Engineer: The target is a DUF2059 domain-containing protein from Vibrionales, possibly just one domain of it, and the binder is a nanobody.

Target: MKVSTGYKLLALASVILIAYGSAWLKAYSLSENYFAYAEQQYEQGELVTALKGMNKLELRIEDEYLGGYQQVIETWRNATLGPKPDAYYQSLDKPALIIEQLNEQQLMEFIEIYVQLDSRYVPTAADQLRRLAKQSGNDALYQEMTEFLTEAFPRYKMKEI

Starting nanobody: EVQLQASGGGLVQAGGSLRLSCAASGRLSFLSPIAWFRQAPGKEREFVTAIGQSGVIYSYTDSVKGRFTISRDNAKNTVYLEMNSLKPEDTAVYYCATNNRYRYPPEFTEEYFDYWGQGTQVTVSS

Computed backbone of the complex, before any changes:
């Protein structure tokens, strides 16, 4: 049986497209599961869990990995794969929204846990704590967060108060 | 200026329990942990465990894991070390320490802690 070079090239292109589509569908499915989990946690008031999800390294032996809004965003932020799902766009504002809802104790705990593990939102949380301290007249905490941000995150631009 | 006061040491038989307290006064950075160290006779001071101002537990040294529990009482600004199933190897002077120089110490070794309470002796007899 003789197969032209054109048909061989079409067959190769088809395999590549199927592989690409399969990868996209898997990323889409994972993102939908992470988003659904994040939305459920958010509605239950589990704000930090909604943002960060379960830490896979801490829970992977016995528990199914469950991601949060951060994982949805990270899956698609730099992707060149096909269209980004609605879950990605719905997640983009959630980190700032969640951090604005945390109380002083939750912000302190968030910063202590994540400053070494994953500092992606730590400066945002510290800036929010700084703002809350100013509003409550806690000058010591306000000054401490200002110094922390200046020293640890010098490129972060603090919000005006 | 931070002042720490450790208490609760004593003599106990193997298998027994003790509760150490570390009362803090003065202003601490909220990222400054309060740590317990211990020094057995003839040995260097070693890290035991540490807790953050928000209650986050940083770690336990392997030899005490599962037997010792660190906690804090925010109302009293006091940190506790509950020591259970004590062994003769736990015999040491126990110190609490903290640091305002490093908001998160790079390592939990004595060189990164500036403020030390007086030690409290724990003696575990066999």
């Amino acid at each position: 049986m003789k197969v032209s070079t054109g048909y061989k090239l079409l067959a190769l292109a088809s395999v590549i497209l199927i592989a690409y589509g399969s990868a996209w569908l898997k990323a889409y499915s994972l993102s939908e599961n992470y988003f659904a989990y994040a939305e459920q946690q958010y509605e239950q008031g589990e704000l930090v869990t909604a943002l960060k999800g379960m830490n896979k390294l801490e829970l992977r032996i016995e528990d199914e990995y469950l991601g949060g809004y951060q994982q949805v965003i990270e899956t698609w932020r730099n992707a060149t794969l096909g269209p980004k799902p609605d879950a990605y766009y719905q997640s983009l504002d959630k980190p700032a929204l969640i951090i604005e809802q945390l109380n002083e104790q939750q912000l302190m705990e968030f910063i202590e846990i994540y400053v070494q593990l994953d500092s992606r939102y730590v400066p945002t949380a510290a800036d929010q704590l700084r703002r809350l301290a100013k509003q409550s007249g806690n000058d010591a905490l306000y000054q401490e967060m200002t110094e922390f941000l200046t020293e640890a995150f010098p490129r972060y631009k603090m919000k005006e108060i | 200026e931070v002042q720490l006061q450790a208490s609760g040491g004593g003599l106990v038989q193997a298998g027994g329990s003790l509760r150490l307290s570390c009362a803090a006064s003065g202003r601490l950075s909220f990222l400054s942990p309060i740590a317990w160290f211990r020094q057995a006779p003839g040995k260097e001071r070693e890290f035991v465990t540490a807790i953050g101002q928000s209650g986050v537990i940083y770690s336990y040294t392997d030899s005490v894991k599962g037997r010792f529990t660190i906690s804090r009482d925010n109302a009293k600004n006091t940190v506790y070390l509950e020591m259970n199933s004590l062994k003769p190897e736990d015999t040491a002077v126990y110190y609490c320490a903290t640091n305002n120089r490093y908001r998160y110490p790079p390592e939990f070794t004595e060189e990164y802690f500036d403020y030390w309470g007086q030690g409290t002796q724990v003696t575990v007899s066999s």

What is the site like?

Analyst: Mostly helical, spanning roughly target Gln105 to Ser119 and Asn138 to Phe153, with glutamates among hydrophobic residues. Numbering is sequential along each chain, not an antibody scheme. Every structure and outcome here is computed, not measured.

Engineer: The first step is Gln53Arg in CDR2, where the glutamine has a backbone hydrogen bond with target Glu112. What is the net effect on binding?

Analyst: A predicted gain, so this becomes the baseline, the design that gets mutated next. Arg53 keeps that bond, rests against target Met108 and forms a salt bridge with Glu144, although binder Ser29 loses its hydrogen bond there. A long, positive side chain plausibly suits this acidic surface.

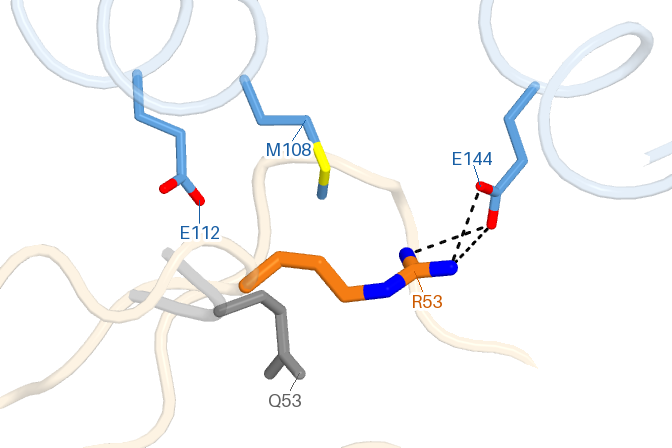
Gln53Arg beside target Met108, Glu112 and Glu144, with the old side chain gray, the new one orange and target residues blue. Dashes in these pictures mark polar contacts in a single prediction; the description keeps to bonds found in a majority of the models.

Engineer: Gly52Asp+Tyr58His changes CDR2 residues that only graze target Glu112. Would it be preferred over the baseline?

Analyst: No, the baseline is predicted to bind far better. The variant has no reliable placement on the target. Aspartate may crowd the loop or repel Glu112, but the histidine could also be responsible.

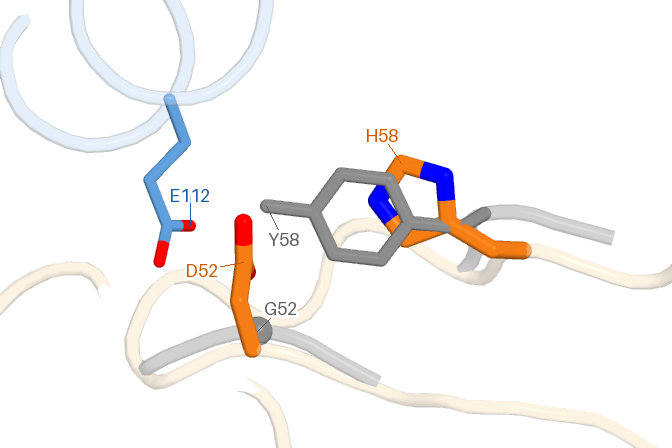
Gly52Asp+Tyr58His overlaid on the earlier pose, near target Glu112.

Engineer: Next is Leu28Ile+Ser54Thr. Leu28 in CDR1 brushes target Glu144, while Ser54 hydrogen-bonds with target Gln105 and Glu112 and lies against Met108 and Glu109. Keep, cut or indifferent?

Analyst: Indifferent; predicted binding is flat, and the baseline stays. Ile28 makes no consistent contact. Thr54 adds packing against Glu112 but gives up the Gln105 bond, so small gains and losses may cancel.

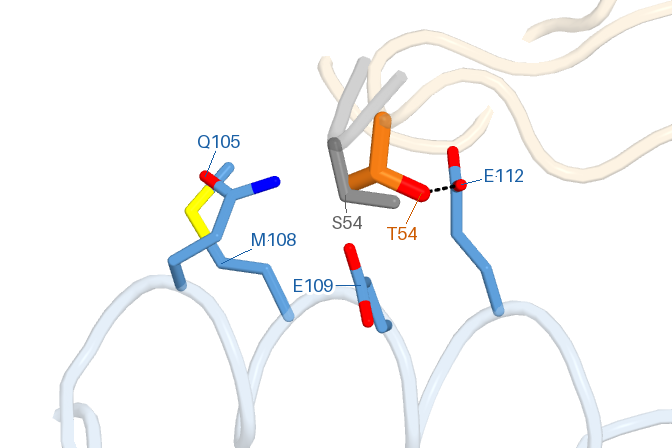
Ser54Thr with target Gln105, Met108, Glu109 and Glu112.

Engineer: Ser54Asn+Tyr102Leu replaces that same serine, plus a CDR3 tyrosine lying against target Phe148 and Glu151. Stronger or weaker candidate?

Analyst: Weaker, by prediction, so it is dropped. No dependable pose emerges. Asparagine might fit poorly where serine's small hydroxyl meets Glu112, but this pair can't tell us which mutation costs more.

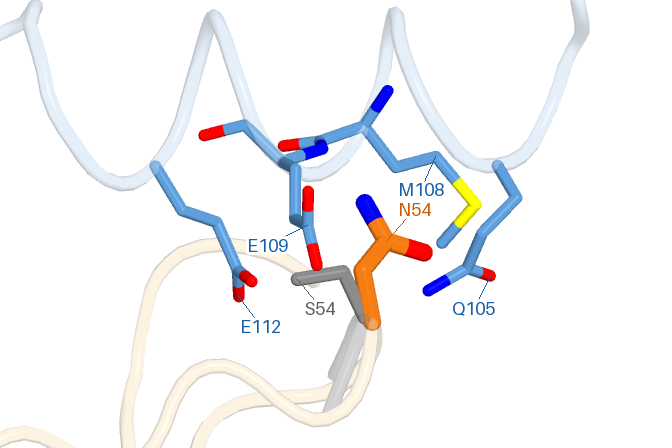
Ser54Asn superimposed on the earlier pose, by target Gln105, Met108, Glu109 and Glu112.

Engineer: Phe30Tyr+Tyr102Leu combines that CDR3 mutation with one in CDR1, where Phe30 sits against target Met108, Ile111 and Met145. Should I worry about binding?

Analyst: No, it is expected to improve, and both mutations enter the baseline. Tyr30 lies along target Met108, Ala140, Leu141 and Glu144, hydrogen-bonding with Asn138 and, through the backbone, Glu144. Leu102 keeps the Phe148 contact. Binder Leu31 also reaches target Met145, and Ser29 regains its Glu144 bond. The new hydroxyl may anchor the ring at the polar edge of a hydrophobic patch, though neither mutation is isolated.

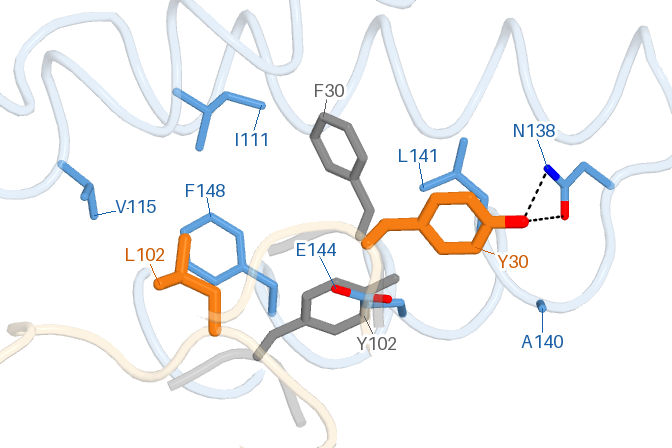
Phe30Tyr+Tyr102Leu among target residues including Asn138, Leu141, Glu144 and Phe148.

Engineer: Arg101 in CDR3 forms a salt bridge with target Glu151. Is binding better after Arg101His, or not?

Analyst: Not better; it is computed to be about the same, so arginine stays. His101 hydrogen-bonds with Glu151 instead, suggesting that a polar partner is enough here.

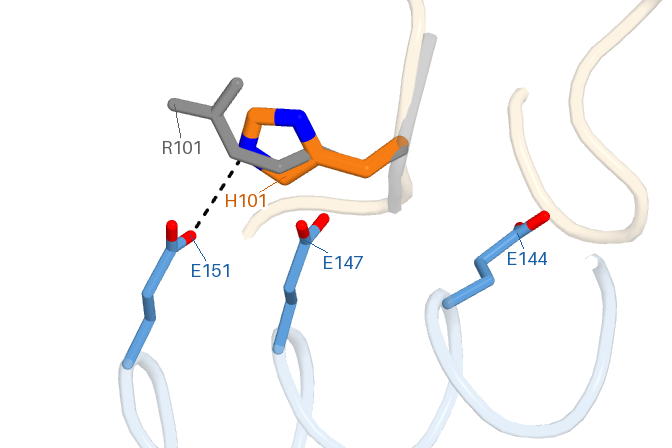
Arg101His near target Glu144, Glu147 and Glu151.

Engineer: Arg27Tyr+Tyr30Arg changes a CDR1 arginine with no stable target contact, and the tyrosine reaching target Leu141 and Asn138. What is the net effect?

Analyst: A large predicted loss, and the pair is discarded. The binder finds no convincing pose. Trading an aromatic ring for a charge on a hydrophobic patch is the likelier cause, though Tyr27 may contribute.

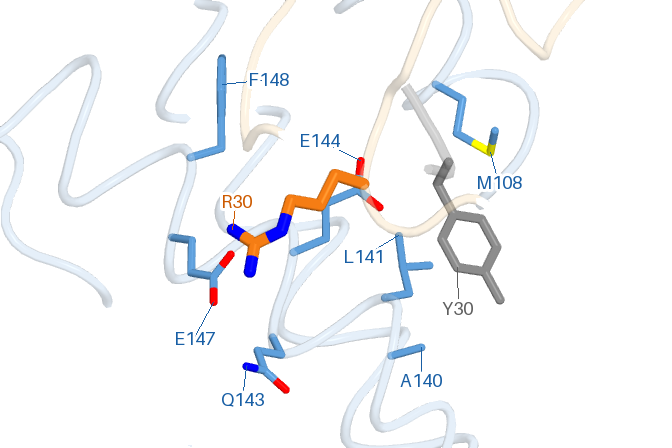
Tyr30Arg set onto the earlier pose, beside target Met108, Ala140, Leu141 and Glu144.

Engineer: Now Ser29Pro+Ser54Thr. Ser29 hydrogen-bonds with target Glu144; Ser54 does so with Glu112 and touches Glu109. Would this be preferred over the baseline?

Analyst: Yes, it is predicted to bind better and becomes the baseline. Pro29 only skims Glu144, while Thr54 retains the hydrogen bonding and adds packing against target Met108 and Glu112. Proline may stiffen CDR1, and threonine's methyl may fill space. Ser54Thr was part of a neutral pair earlier, so I can't credit it alone.

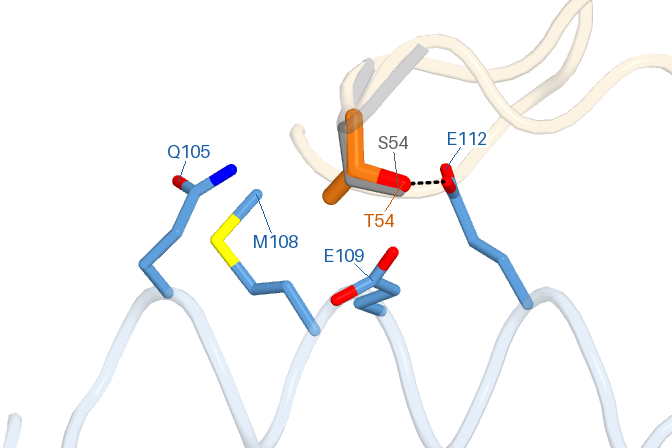
Ser54Thr beside target Gln105, Met108, Glu109 and Glu112.

Engineer: Tyr104 in CDR3 rests against target Val115, Ser119, Ala152 and Phe153, and hydrogen-bonds with Ser119. Give me a call on Tyr104Ala: keep, cut or indifferent?

Analyst: Cut; modelled binding worsens sharply. Ala104 has only a backbone hydrogen bond with target Gln116. Binder Leu31 and Arg53 also come away from target Met108, and Leu102 from Phe148. The tyrosine apparently both fills its own spot and steadies the wider interface.

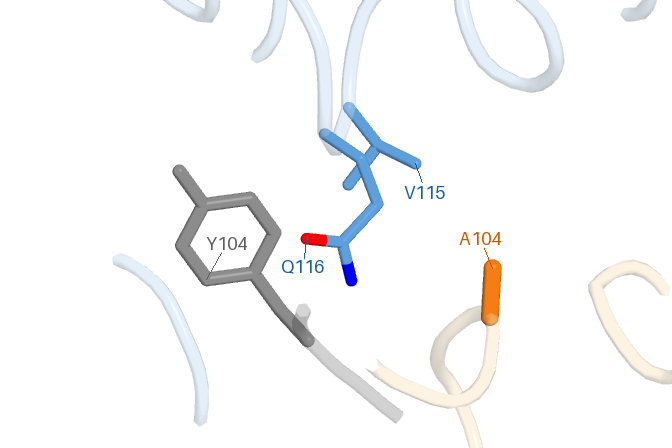
Tyr104Ala with target Val115 and Gln116.

Engineer: Nearby, binder Pro106 sits against target Val115 and Gln116. Is Pro106Leu a stronger or weaker candidate?

Analyst: Neither; the predictions are about equal, and proline stays. Leucine covers the same residues, although binder Arg53, Tyr58 and Leu102 shed some packing. Either nonpolar side chain seems adequate.

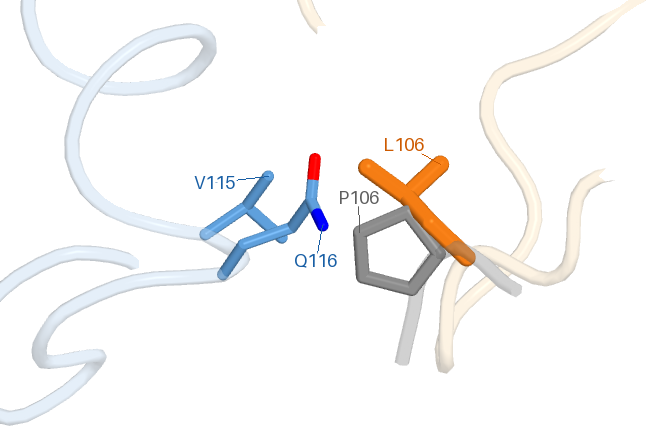
Pro106Leu against target Val115 and Gln116.

Engineer: Then Leu31Arg+Val56Thr. Leu31 nestles among target Met108, Ile111, Glu112 and Met145, with a backbone bond to Glu144. Val56 touches target Glu112 and Ile113. Should I worry about binding?

Analyst: Yes, it is predicted to fall steeply, so the baseline holds. No trustworthy pose remains. Despite the nearby glutamates, arginine probably puts a charge where hydrophobic packing is needed. Threonine also makes the Ile113 contact more polar and may share the blame.

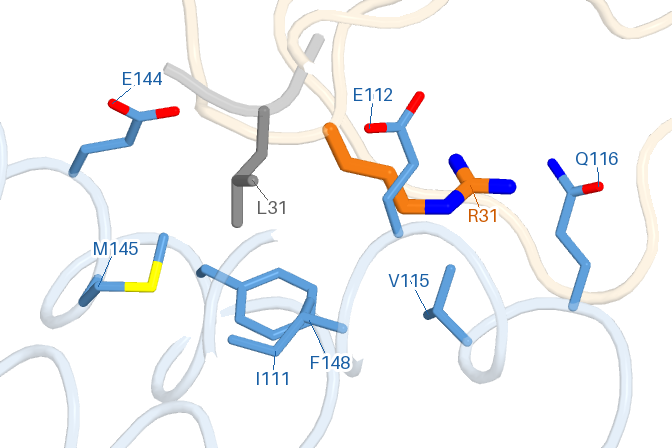
Leu31Arg near target Ile111, Glu112, Glu144, Met145 and Phe148.

Engineer: In this baseline, binder Tyr58 leans on target Glu112 and Gln116. Is binding better after Tyr58Ile, or not?

Analyst: It's predicted to be worse, so tyrosine stays. Ile58 makes only glancing contact with target Leu57 and Gln116. Binder Val56 trades target Glu112 for Glu109, and Leu102 loses Val115. The broad ring probably spans a gap that isoleucine cannot.

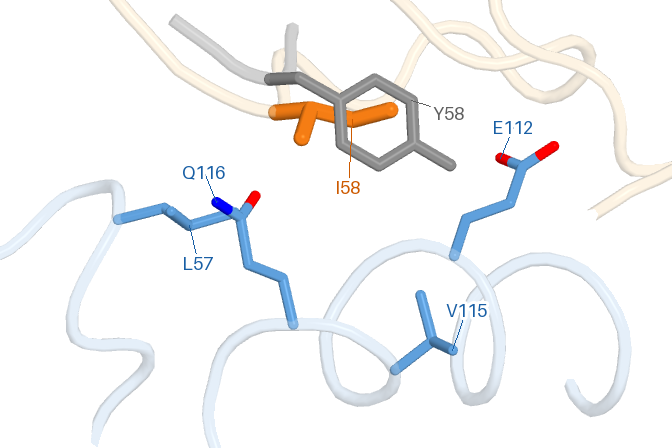
Tyr58Ile with target Leu57, Glu112, Val115 and Gln116.

Engineer: Gly55 in CDR2 scarcely meets target Glu112. What is the net effect of Gly55Ala?

Analyst: Essentially none is predicted, and glycine stays. Alanine is just as peripheral, so its methyl seems to have room but little to grip.

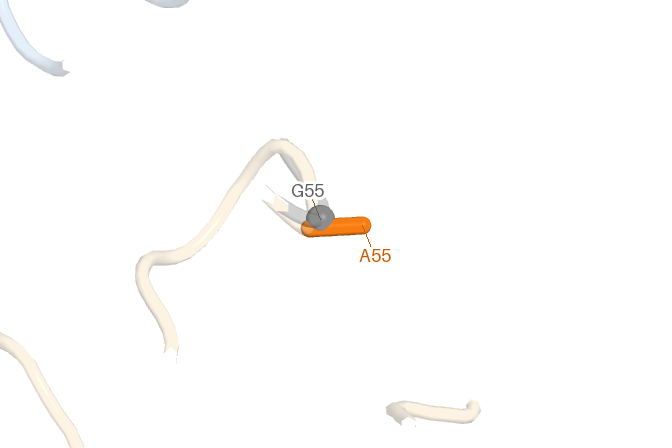
Gly55Ala, with no target residue close enough to be drawn.

Engineer: Leu102Ile+Tyr104Gln alters the leucine on target Val115 and Phe148, and the tyrosine reaching Ser119 and Phe153. Would it be preferred?

Analyst: No, the baseline is expected to bind much better. The pose shifts, with Ile102 against target Phe148, Glu151 and Ala152, and Gln104 against only Gln116. Binder Tyr30 leaves target Asn138, Ala140 and Leu141 for Met145 and the Met108 backbone. Losing the ring at 104 is a plausible cause, given the alanine result, but isoleucine's share is unknown.

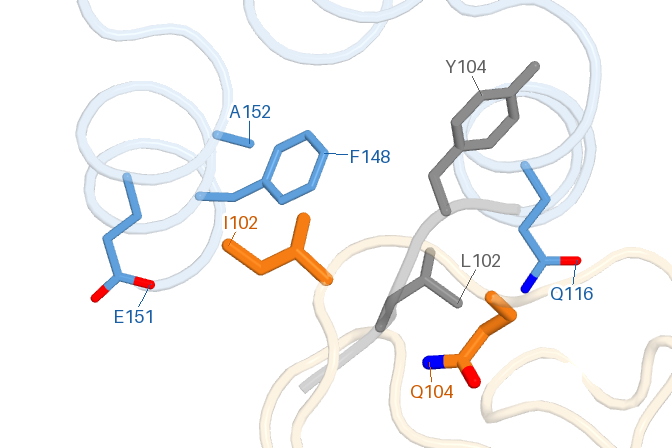
Leu102Ile+Tyr104Gln with target Gln116, Phe148, Glu151 and Ala152.

Engineer: Val56Leu+Tyr58His changes the valine on target Glu112 and Ile113, and the tyrosine on Glu112 and Gln116. Keep, cut or indifferent?

Analyst: Cut; computed binding drops a long way. Leu56 preserves valine's contacts, but His58 hardly reaches its partners. Contacts reshuffle elsewhere, and binder Arg101 loses its salt bridge with target Glu151. As with isoleucine, a smaller residue at 58 may leave a gap, though the bulkier Leu56 could matter too.

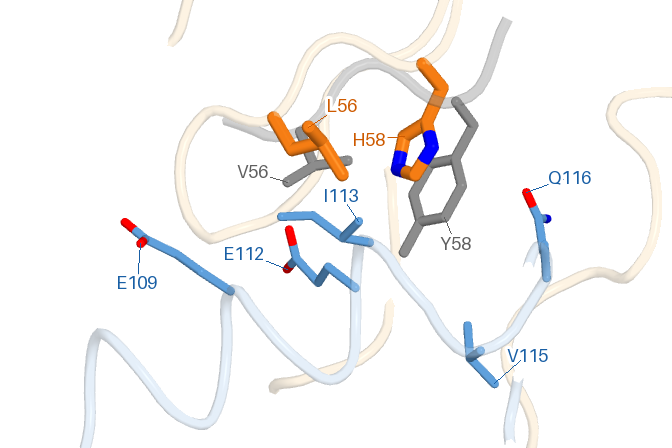
Val56Leu+Tyr58His near target Glu112, Ile113 and Gln116.

Engineer: Pro29Arg+Tyr104Val replaces the proline skimming target Glu144, and the tyrosine that covers Val115 and bonds with Ser119. Stronger or weaker?

Analyst: Weaker in the predictions, so it isn't kept. Arg29 forms a salt bridge with target Glu147, but Val104 touches just Val115 and Gln116. The pose moves, again drawing binder Tyr30 off target Asn138, Ala140 and Leu141. The salt bridge seemingly cannot make up for the missing ring, though the effects aren't separated.

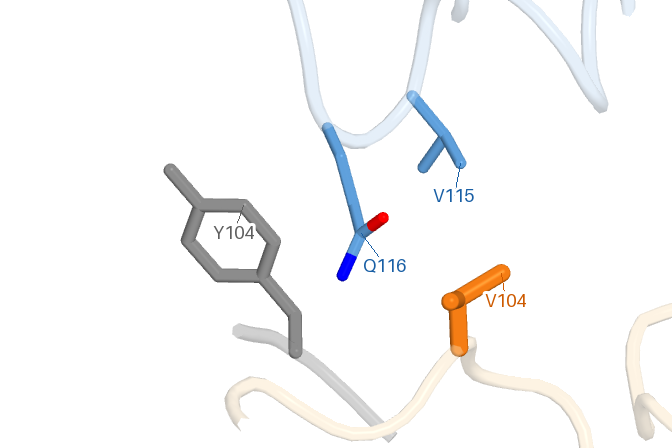
Tyr104Val beside target Val115 and Gln116.

Engineer: Which design comes out best overall?

Analyst: The one carrying Ser29Pro+Phe30Tyr+Gln53Arg+Ser54Thr+Tyr102Leu. It is predicted to bind far better than the start, with moderate confidence in the modelled interface.

Its sequence: EVQLQASGGGLVQAGGSLRLSCAASGRLPYLSPIAWFRQAPGKEREFVTAIGRTGVIYSYTDSVKGRFTISRDNAKNTVYLEMNSLKPEDTAVYYCATNNRLRYPPEFTEEYFDYWGQGTQVTVSS

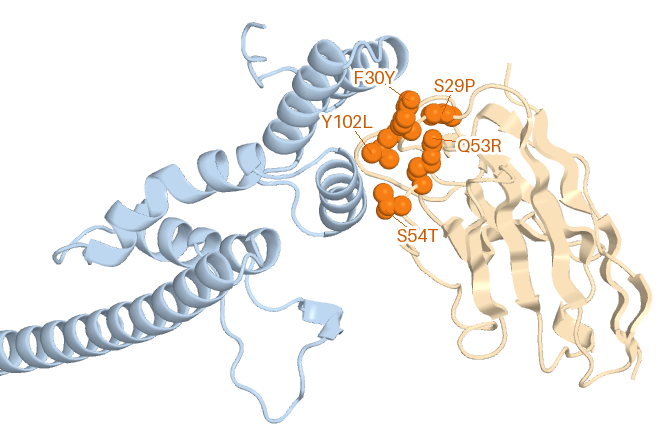
The final complex, with the target pale blue, the binder pale orange and side chains that differ from the start as orange spheres.

Engineer: So what does this target want from a binder?

Analyst: The predictions favor hydrophobic packing edged with hydrogen bonds. In CDR1, that means Tyr30 reaching target Leu141 and Asn138, and Leu31 among Met108, Ile111 and Met145, with proline accepted at 29. In CDR2, they favor Arg53, although its early salt bridge is absent from the final model, a small hydroxyl residue at 54 for target Glu112, Val56 against Ile113, and Tyr58 across Glu112 and Gln116. In CDR3, they favor Tyr104 by target Ser119 and Phe153, Leu102 on Phe148, and a polar partner for Glu151 at 101. Binder positions 55 and 106 tolerate the nonpolar swaps tried.

The clearest thing to avoid is replacing Tyr104 or Tyr58 with something smaller. On evidence from paired mutations only, the predictions also disfavor arginine at binder positions 30 or 31, aspartate at 52 and asparagine at 54.